The binder covered a patch of the ribosome maturation factor RimM made of several strands and their adjoining loops. The patch had a hydrophobic centre of valine, leucine and proline, an accessible stretch of strand backbone, and arginines around its rim. The starting design, a 63-residue minibinder, laid two helices across it.

Target sequence: MRKRYRALAQVVKTHGKRGEVVAIPVHGLSSVITSGMRVVPVPPSLTGPREYEVGFVASDQERGCLISLEGVTSIKDAEALVGKTLLVCESDLPEDFELHDRASLLAREVVDKHFGSLGTITDVLVLPAHDVWVVTGSKGEILIPVVDAFIRDVSAGKAICVEIPSGLIEQEEGDDA

Starting binder sequence: MNELEELEKLLQEFEEKNQKEYREFRKTAKPDDKEDMEILQTFDKITEITFEIFLIVEELKKR

All structures and outcomes described here were computed, so they are plausible predictions that no measurement has confirmed.

The binder's first helix ran past target V42, P43, P44 and Q10. Its second helix set F51 in the hydrophobic centre and placed E48 and E52 along the target segment from R4 to A7.

## Variant 1: T47->A

Binder T47, in the second helix, rested against target V42 and T85. With alanine there, predicted affinity rose, and the variant became the running best. A47 only grazed target V42 and L87, so the gain did not seem to come from added contact. A smaller side chain may have let the helix settle more comfortably, and alanine also favors helices more than threonine does.

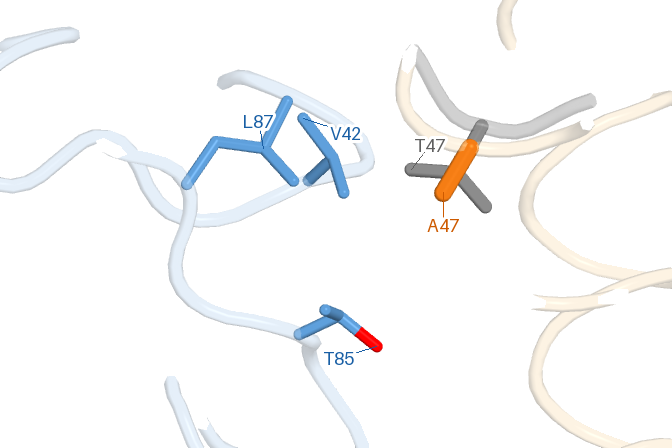
Binder T47->A beside target V42, T85 and L87, with the old side chain in gray, the new one in orange and target residues in blue. The close-ups each come from a single predicted structure, whose polar contacts are dashed; a bond that most other predictions lack is treated as absent in the text.

## Variant 2: E8->V + R23->P

In the first helix, binder E8 touched target L46, while R23 lay against target G83 and hydrogen-bonded to its backbone. Predicted affinity fell sharply, and neither mutation was kept. V8 scarcely reached target L46, and P23 met target Q10 with no bond to G83. Proline removed a hydrogen-bond donor and probably strained the helix, though its effect could not be separated from that of the valine.

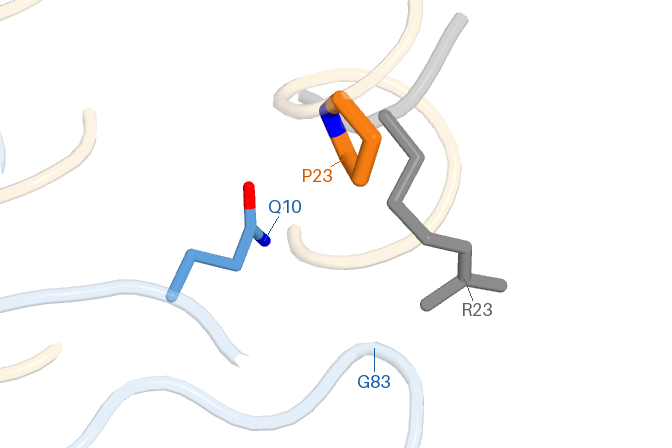
Binder R23->P with target Q10 and G83.

## Variant 3: E15->T + E48->Q

Binder E15 leaned on target V42 and P43. Binder E48 lay along target Y5, R6 and A7, making a salt bridge to R6 and a hydrogen bond to the A7 backbone. The pair brought a large fall in predicted affinity and was dropped. The binder could no longer be placed reliably. Losing the charge that faced target R6 was a plausible cause, but the branched threonine could also have contributed.

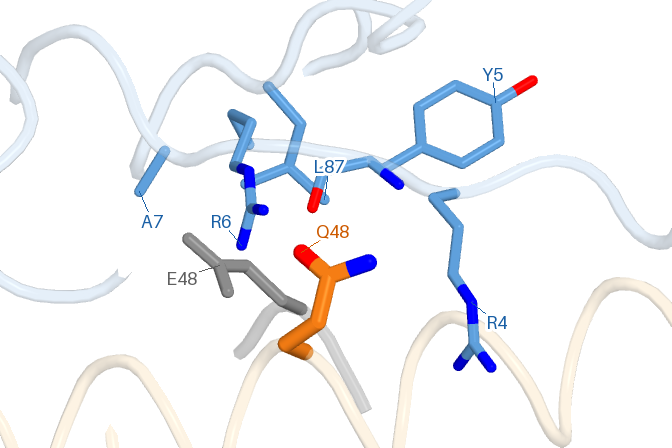
Binder E48->Q, overlaid on the earlier design's pose, near target Y5, R6 and A7.

## Variant 4: Y22->F

Binder Y22 sat against target Q10 from the first helix. Removing its hydroxyl lowered predicted affinity steeply, so tyrosine stayed. F22 still touched target Q10, and the contacts therefore left the loss unexplained. The hydroxyl may simply have suited that polar neighbor better than a bare ring.

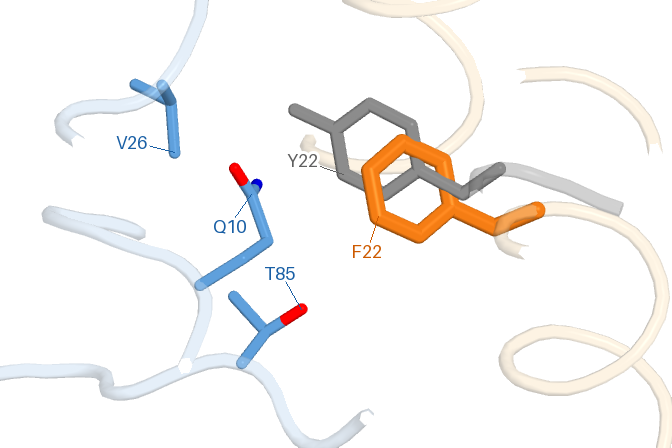
Binder Y22->F among target Q10, V26 and T85.

## Variant 5: E8->Q + E15->Y

These mutations replaced binder E8, next to target L46, and binder E15, next to target V42 and P43. Predicted affinity dropped far below that of the running best, which was retained. No dependable binding arrangement emerged. Tyrosine may have been too bulky at position 15, although both mutations also removed negative charge facing an arginine-rich surface.

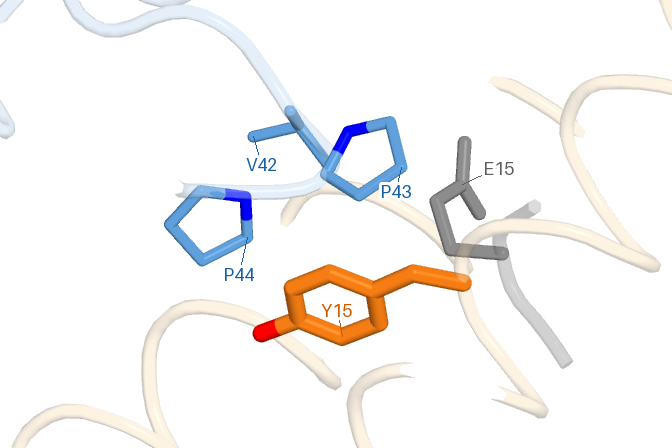
Binder E15->Y with target V42, P43 and P44.

## Variant 6: E48->Q + F51->A

Binder E48 held the salt bridge to target R6, and F51 nestled among target Y5, V40, V42, P44 and L87. A steep fall in predicted affinity followed, and the variant was set aside. Its position on the target was uncertain. Alanine would leave the hydrophobic centre largely unfilled and glutamine cannot form a salt bridge, so either change might have been enough.

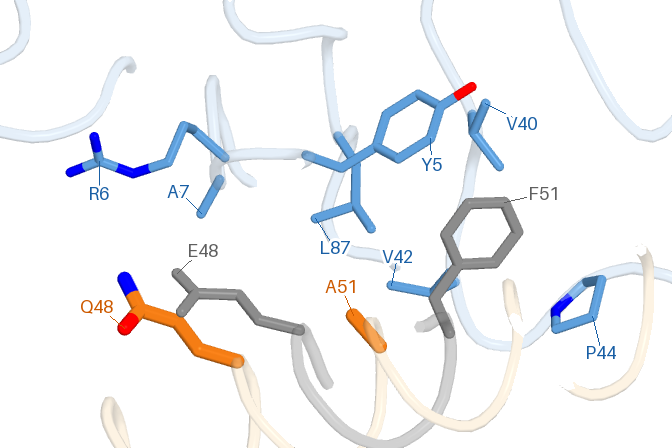
Binder E48->Q + F51->A with target Y5, R6, A7, V40, V42, P44 and L87.

## Variant 7: D44->T + E48->K

Binder D44 contacted target A7 and V26, one helical turn from where E48 paired with target R6. Predicted affinity fell heavily, and both acids were retained. The model found no trustworthy placement for this variant. Lysine probably turned attraction to target R6 into repulsion, while the threonine's share remained unknown.

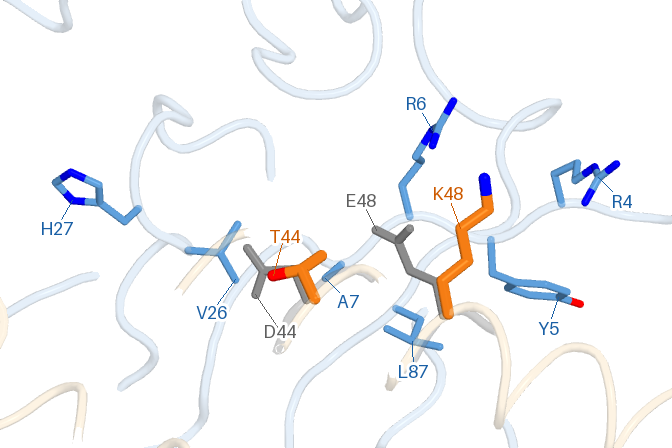
Binder D44->T + E48->K, overlaid on the earlier design's pose, near target R6, A7, V26 and H27.

## Variant 8: E52->L

Binder E52 lay against target R4 and hydrogen-bonded to the backbone of target Y5. Leucine cut predicted affinity severely and was not adopted. The complex was too uncertain for new contacts to be read. Since a leucine side chain can neither accept a hydrogen bond nor complement an arginine, this single mutation suggested that the strand edge needed a polar partner.

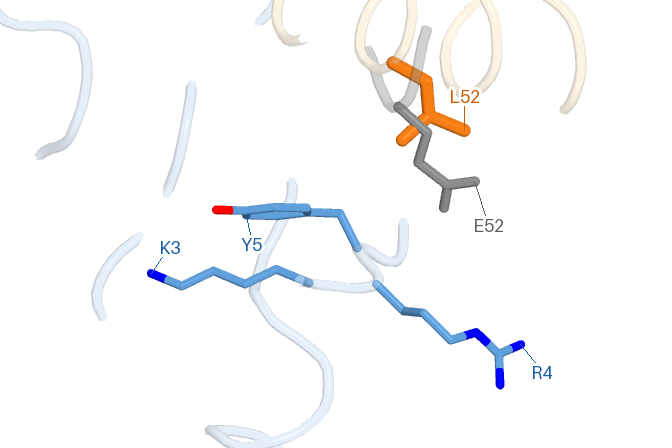
Binder E52->L beside target K3, R4 and Y5.

## Variant 9: E48->D

Binder E48, which reached both the R6 side chain and the A7 backbone of the target, was shortened by one carbon. Predicted affinity fell a long way, and glutamate remained. The binder had no well-defined position. Because aspartate kept the negative charge, charge alone appeared insufficient: the length of glutamate was probably needed to engage both partners.

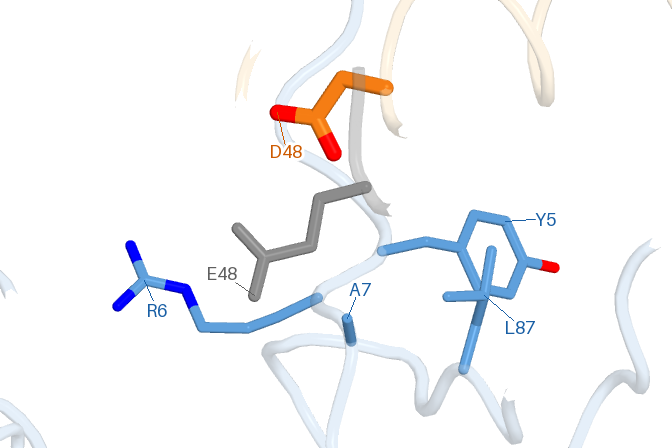
Binder E48->D with target Y5, R6, A7 and L87.

## Variant 10: E8->R + E58->A

At one end of the interface, binder E8 touched target L46 and binder E58 formed a salt bridge with target R50. The result was a large drop in predicted affinity, leaving the running best unchanged. No reliable complex was obtained. Alanine could not keep the salt bridge, and the new arginine may have been repelled by target R50, but neither mutation was tested alone.

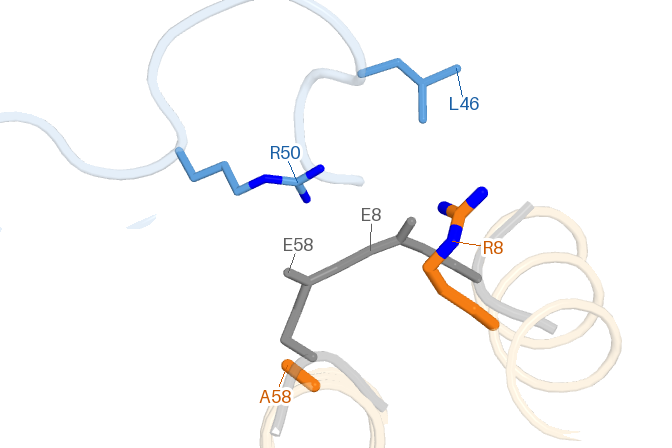
Binder E8->R + E58->A near target L46 and R50.

## Variant 11: Q41->R

In the running best, binder Q41 made only glancing contact with R102, in a target helix. Predicted affinity stayed about level, and the mutation was not carried forward. R41 rested on target A103, and elsewhere binder E8 gained a salt bridge to target R50. These contacts brought no evident benefit, which suggested that position 41 was peripheral.

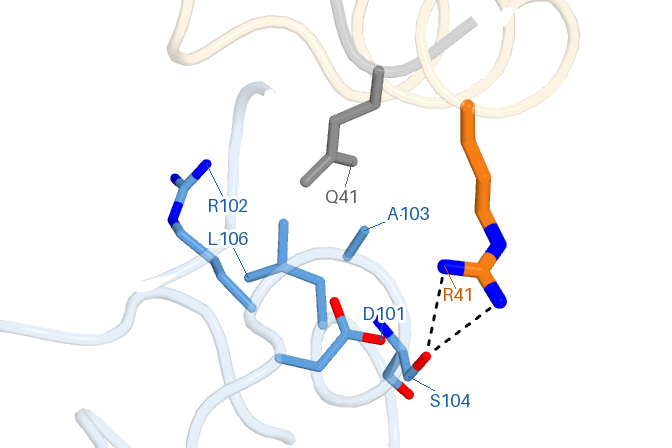
Binder Q41->R beside target D101, R102, A103, S104 and L106.

## Variant 12: F14->L + R26->Q

In the first helix, binder F14 had no consistent contact with the target, while R26 hydrogen-bonded to target Q10. Predicted affinity rose, and both mutations joined T47->A in the running best. L14 likewise made no lasting contact, and Q26 kept the bond to Q10. Binder R23 now also touched target Q10 and hydrogen-bonded to target T85. Glutamine may have given R23 more room and less charge repulsion, or leucine may have adjusted how the helices fitted together. The credit could not be divided.

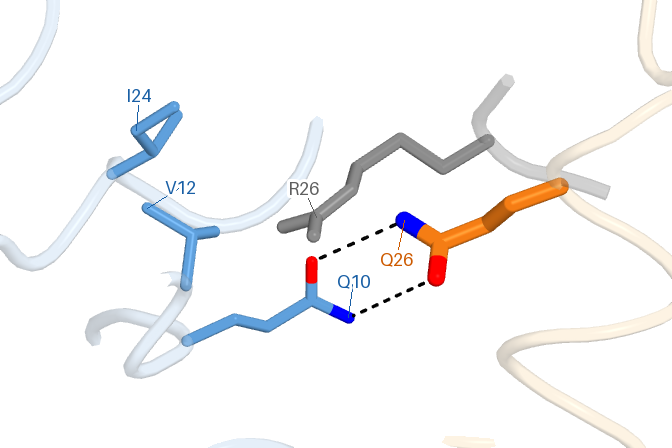
Binder R26->Q with target Q10, V12 and I24.

## Variant 13: F51->L

The ring of binder F51 spanned target Y5, V40, V42, P44 and L87. With leucine, predicted affinity fell sharply, so phenylalanine was kept. L51 retained the other neighbors but no longer reached target P44. Farther away, binder Y22 lost the hydrogen bond it made to target Q10 in the running best, and R23 lost its hold on target Q10 and T85. The smaller side chain probably underfilled the site and altered how the binder sat.

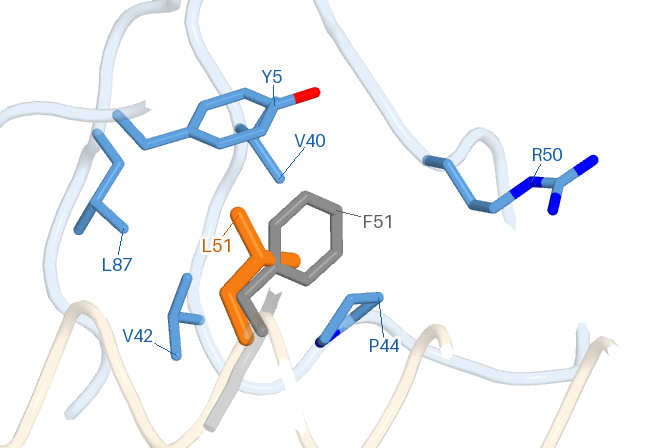
Binder F51->L among target Y5, V40, V42, P44 and L87.

## Variant 14: E15->Y + F51->Y

Binder E15 bordered target V42 and P43, while F51 occupied the hydrophobic centre beside them. Together the tyrosines lowered predicted affinity greatly, and the pair was discarded. Y51 kept the neighbors of phenylalanine, and Y15 added target P44 to its contacts. However, binder Q12 left target L46, Q19 left target V42, and Y22 lost its bond to target Q10. The extra bulk may have displaced the first helix.

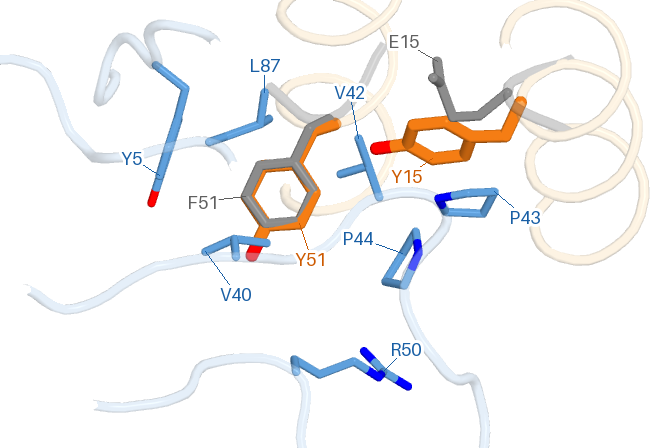
Binder E15->Y + F51->Y with target Y5, V40, V42, P43, P44 and L87.

## Variant 15: F51->Y

Here binder F51, surrounded by target Y5, V40, V42, P44 and L87, was changed alone. Predicted affinity was essentially unchanged, and the running best kept phenylalanine. Y51 touched the same residues, although binder E8 slipped from target L46 and Q19 from target V42 and P43. The site apparently accepted either aromatic ring. This pointed to E15->Y as the source of the fall in variant 14, either by itself or in combination with Y51.

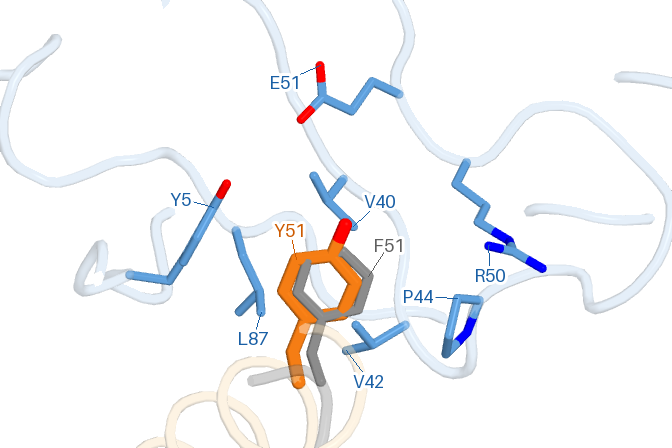
Binder F51->Y among target Y5, V40, V42, P44, R50 and L87.

## Variant 16: Y22->F

This mutation was repeated on the newer running best, where binder Y22 hydrogen-bonded to target Q10. Once again predicted affinity fell steeply, and tyrosine stayed. F22 touched Q10 without bonding to it, and binder R23 gained contact with target G83. Binder E8 and Q19 lost the same contacts as in variant 15, where that had been harmless, so the missing hydroxyl was the likelier cause.

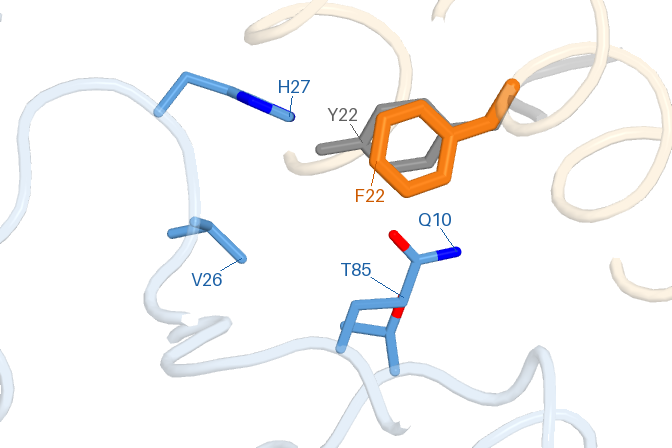
Binder Y22->F near target Q10, V26, H27 and T85.

## Variant 17: Q19->E + D44->E

Binder Q19 lay on target V42 and P43 and hydrogen-bonded to target T85, while D44 contacted target A7 and V26. Predicted affinity dropped markedly, and neither mutation was kept. E44 had the same neighbors as before, and E19 kept P43 and T85 but left V42. Binder E15 also left target V42, and the bonds from binder Y22 to target Q10 and binder R23 to target T85 disappeared. A new charge at position 19 may have disturbed this polar network, though the longer side chain at 44 could also have shifted the binder.

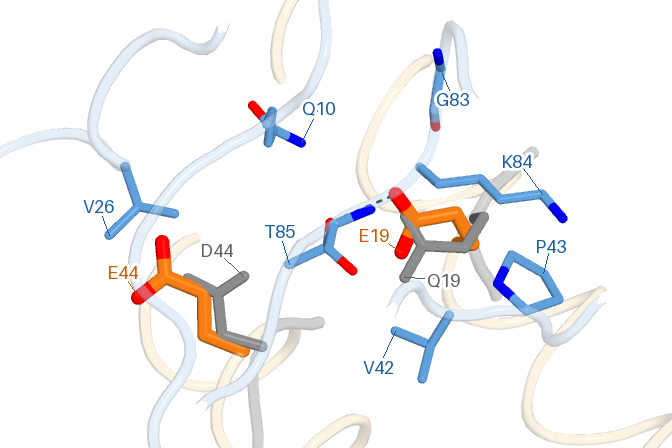
Binder Q19->E + D44->E with target Q10, V26, V42, P43 and T85.

## The final design

The best design overall was variant 12, carrying F14->L + R26->Q + T47->A. Its predicted affinity was far above that of the start, and its interface was modelled with confidence.

Final binder sequence: MNELEELEKLLQELEEKNQKEYREFQKTAKPDDKEDMEILQTFDKIAEITFEIFLIVEELKKR

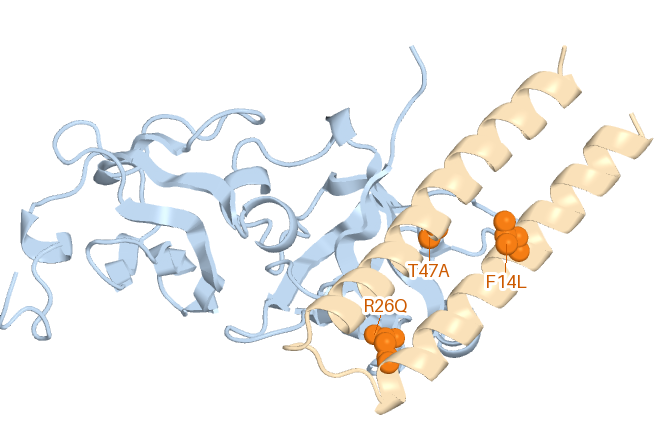
The whole final complex, with the target in pale blue, the binder in pale orange and the side chains from F14->L + R26->Q + T47->A as orange spheres.

## What this target wants from a binder

The predictions favored an aromatic ring at binder position 51, either phenylalanine or tyrosine, filling the space among target Y5, V40, V42, P44 and L87. Beside it they favored glutamate at 48, long enough to reach target R6 and the A7 backbone, and glutamate at 52, facing target R4 and the Y5 backbone. On the first helix, position 22 needed tyrosine's hydroxyl, within a polar network that linked binder Q19, Y22, R23 and Q26 to target Q10, G83 and T85.

The predicted gains came from smaller side chains around these anchors: alanine at binder position 47, and leucine at 14 together with glutamine at 26. Position 41 accepted glutamine or arginine.

The predictions argued against shortening binder E48, putting leucine at 51 or 52, removing the hydroxyl of Y22, and probably placing tyrosine at 15. Proline at 23, an acid at 19, and changes to E8, D44 or E58 appeared only in pairs that lowered predicted affinity, so the case for avoiding each of those was less certain.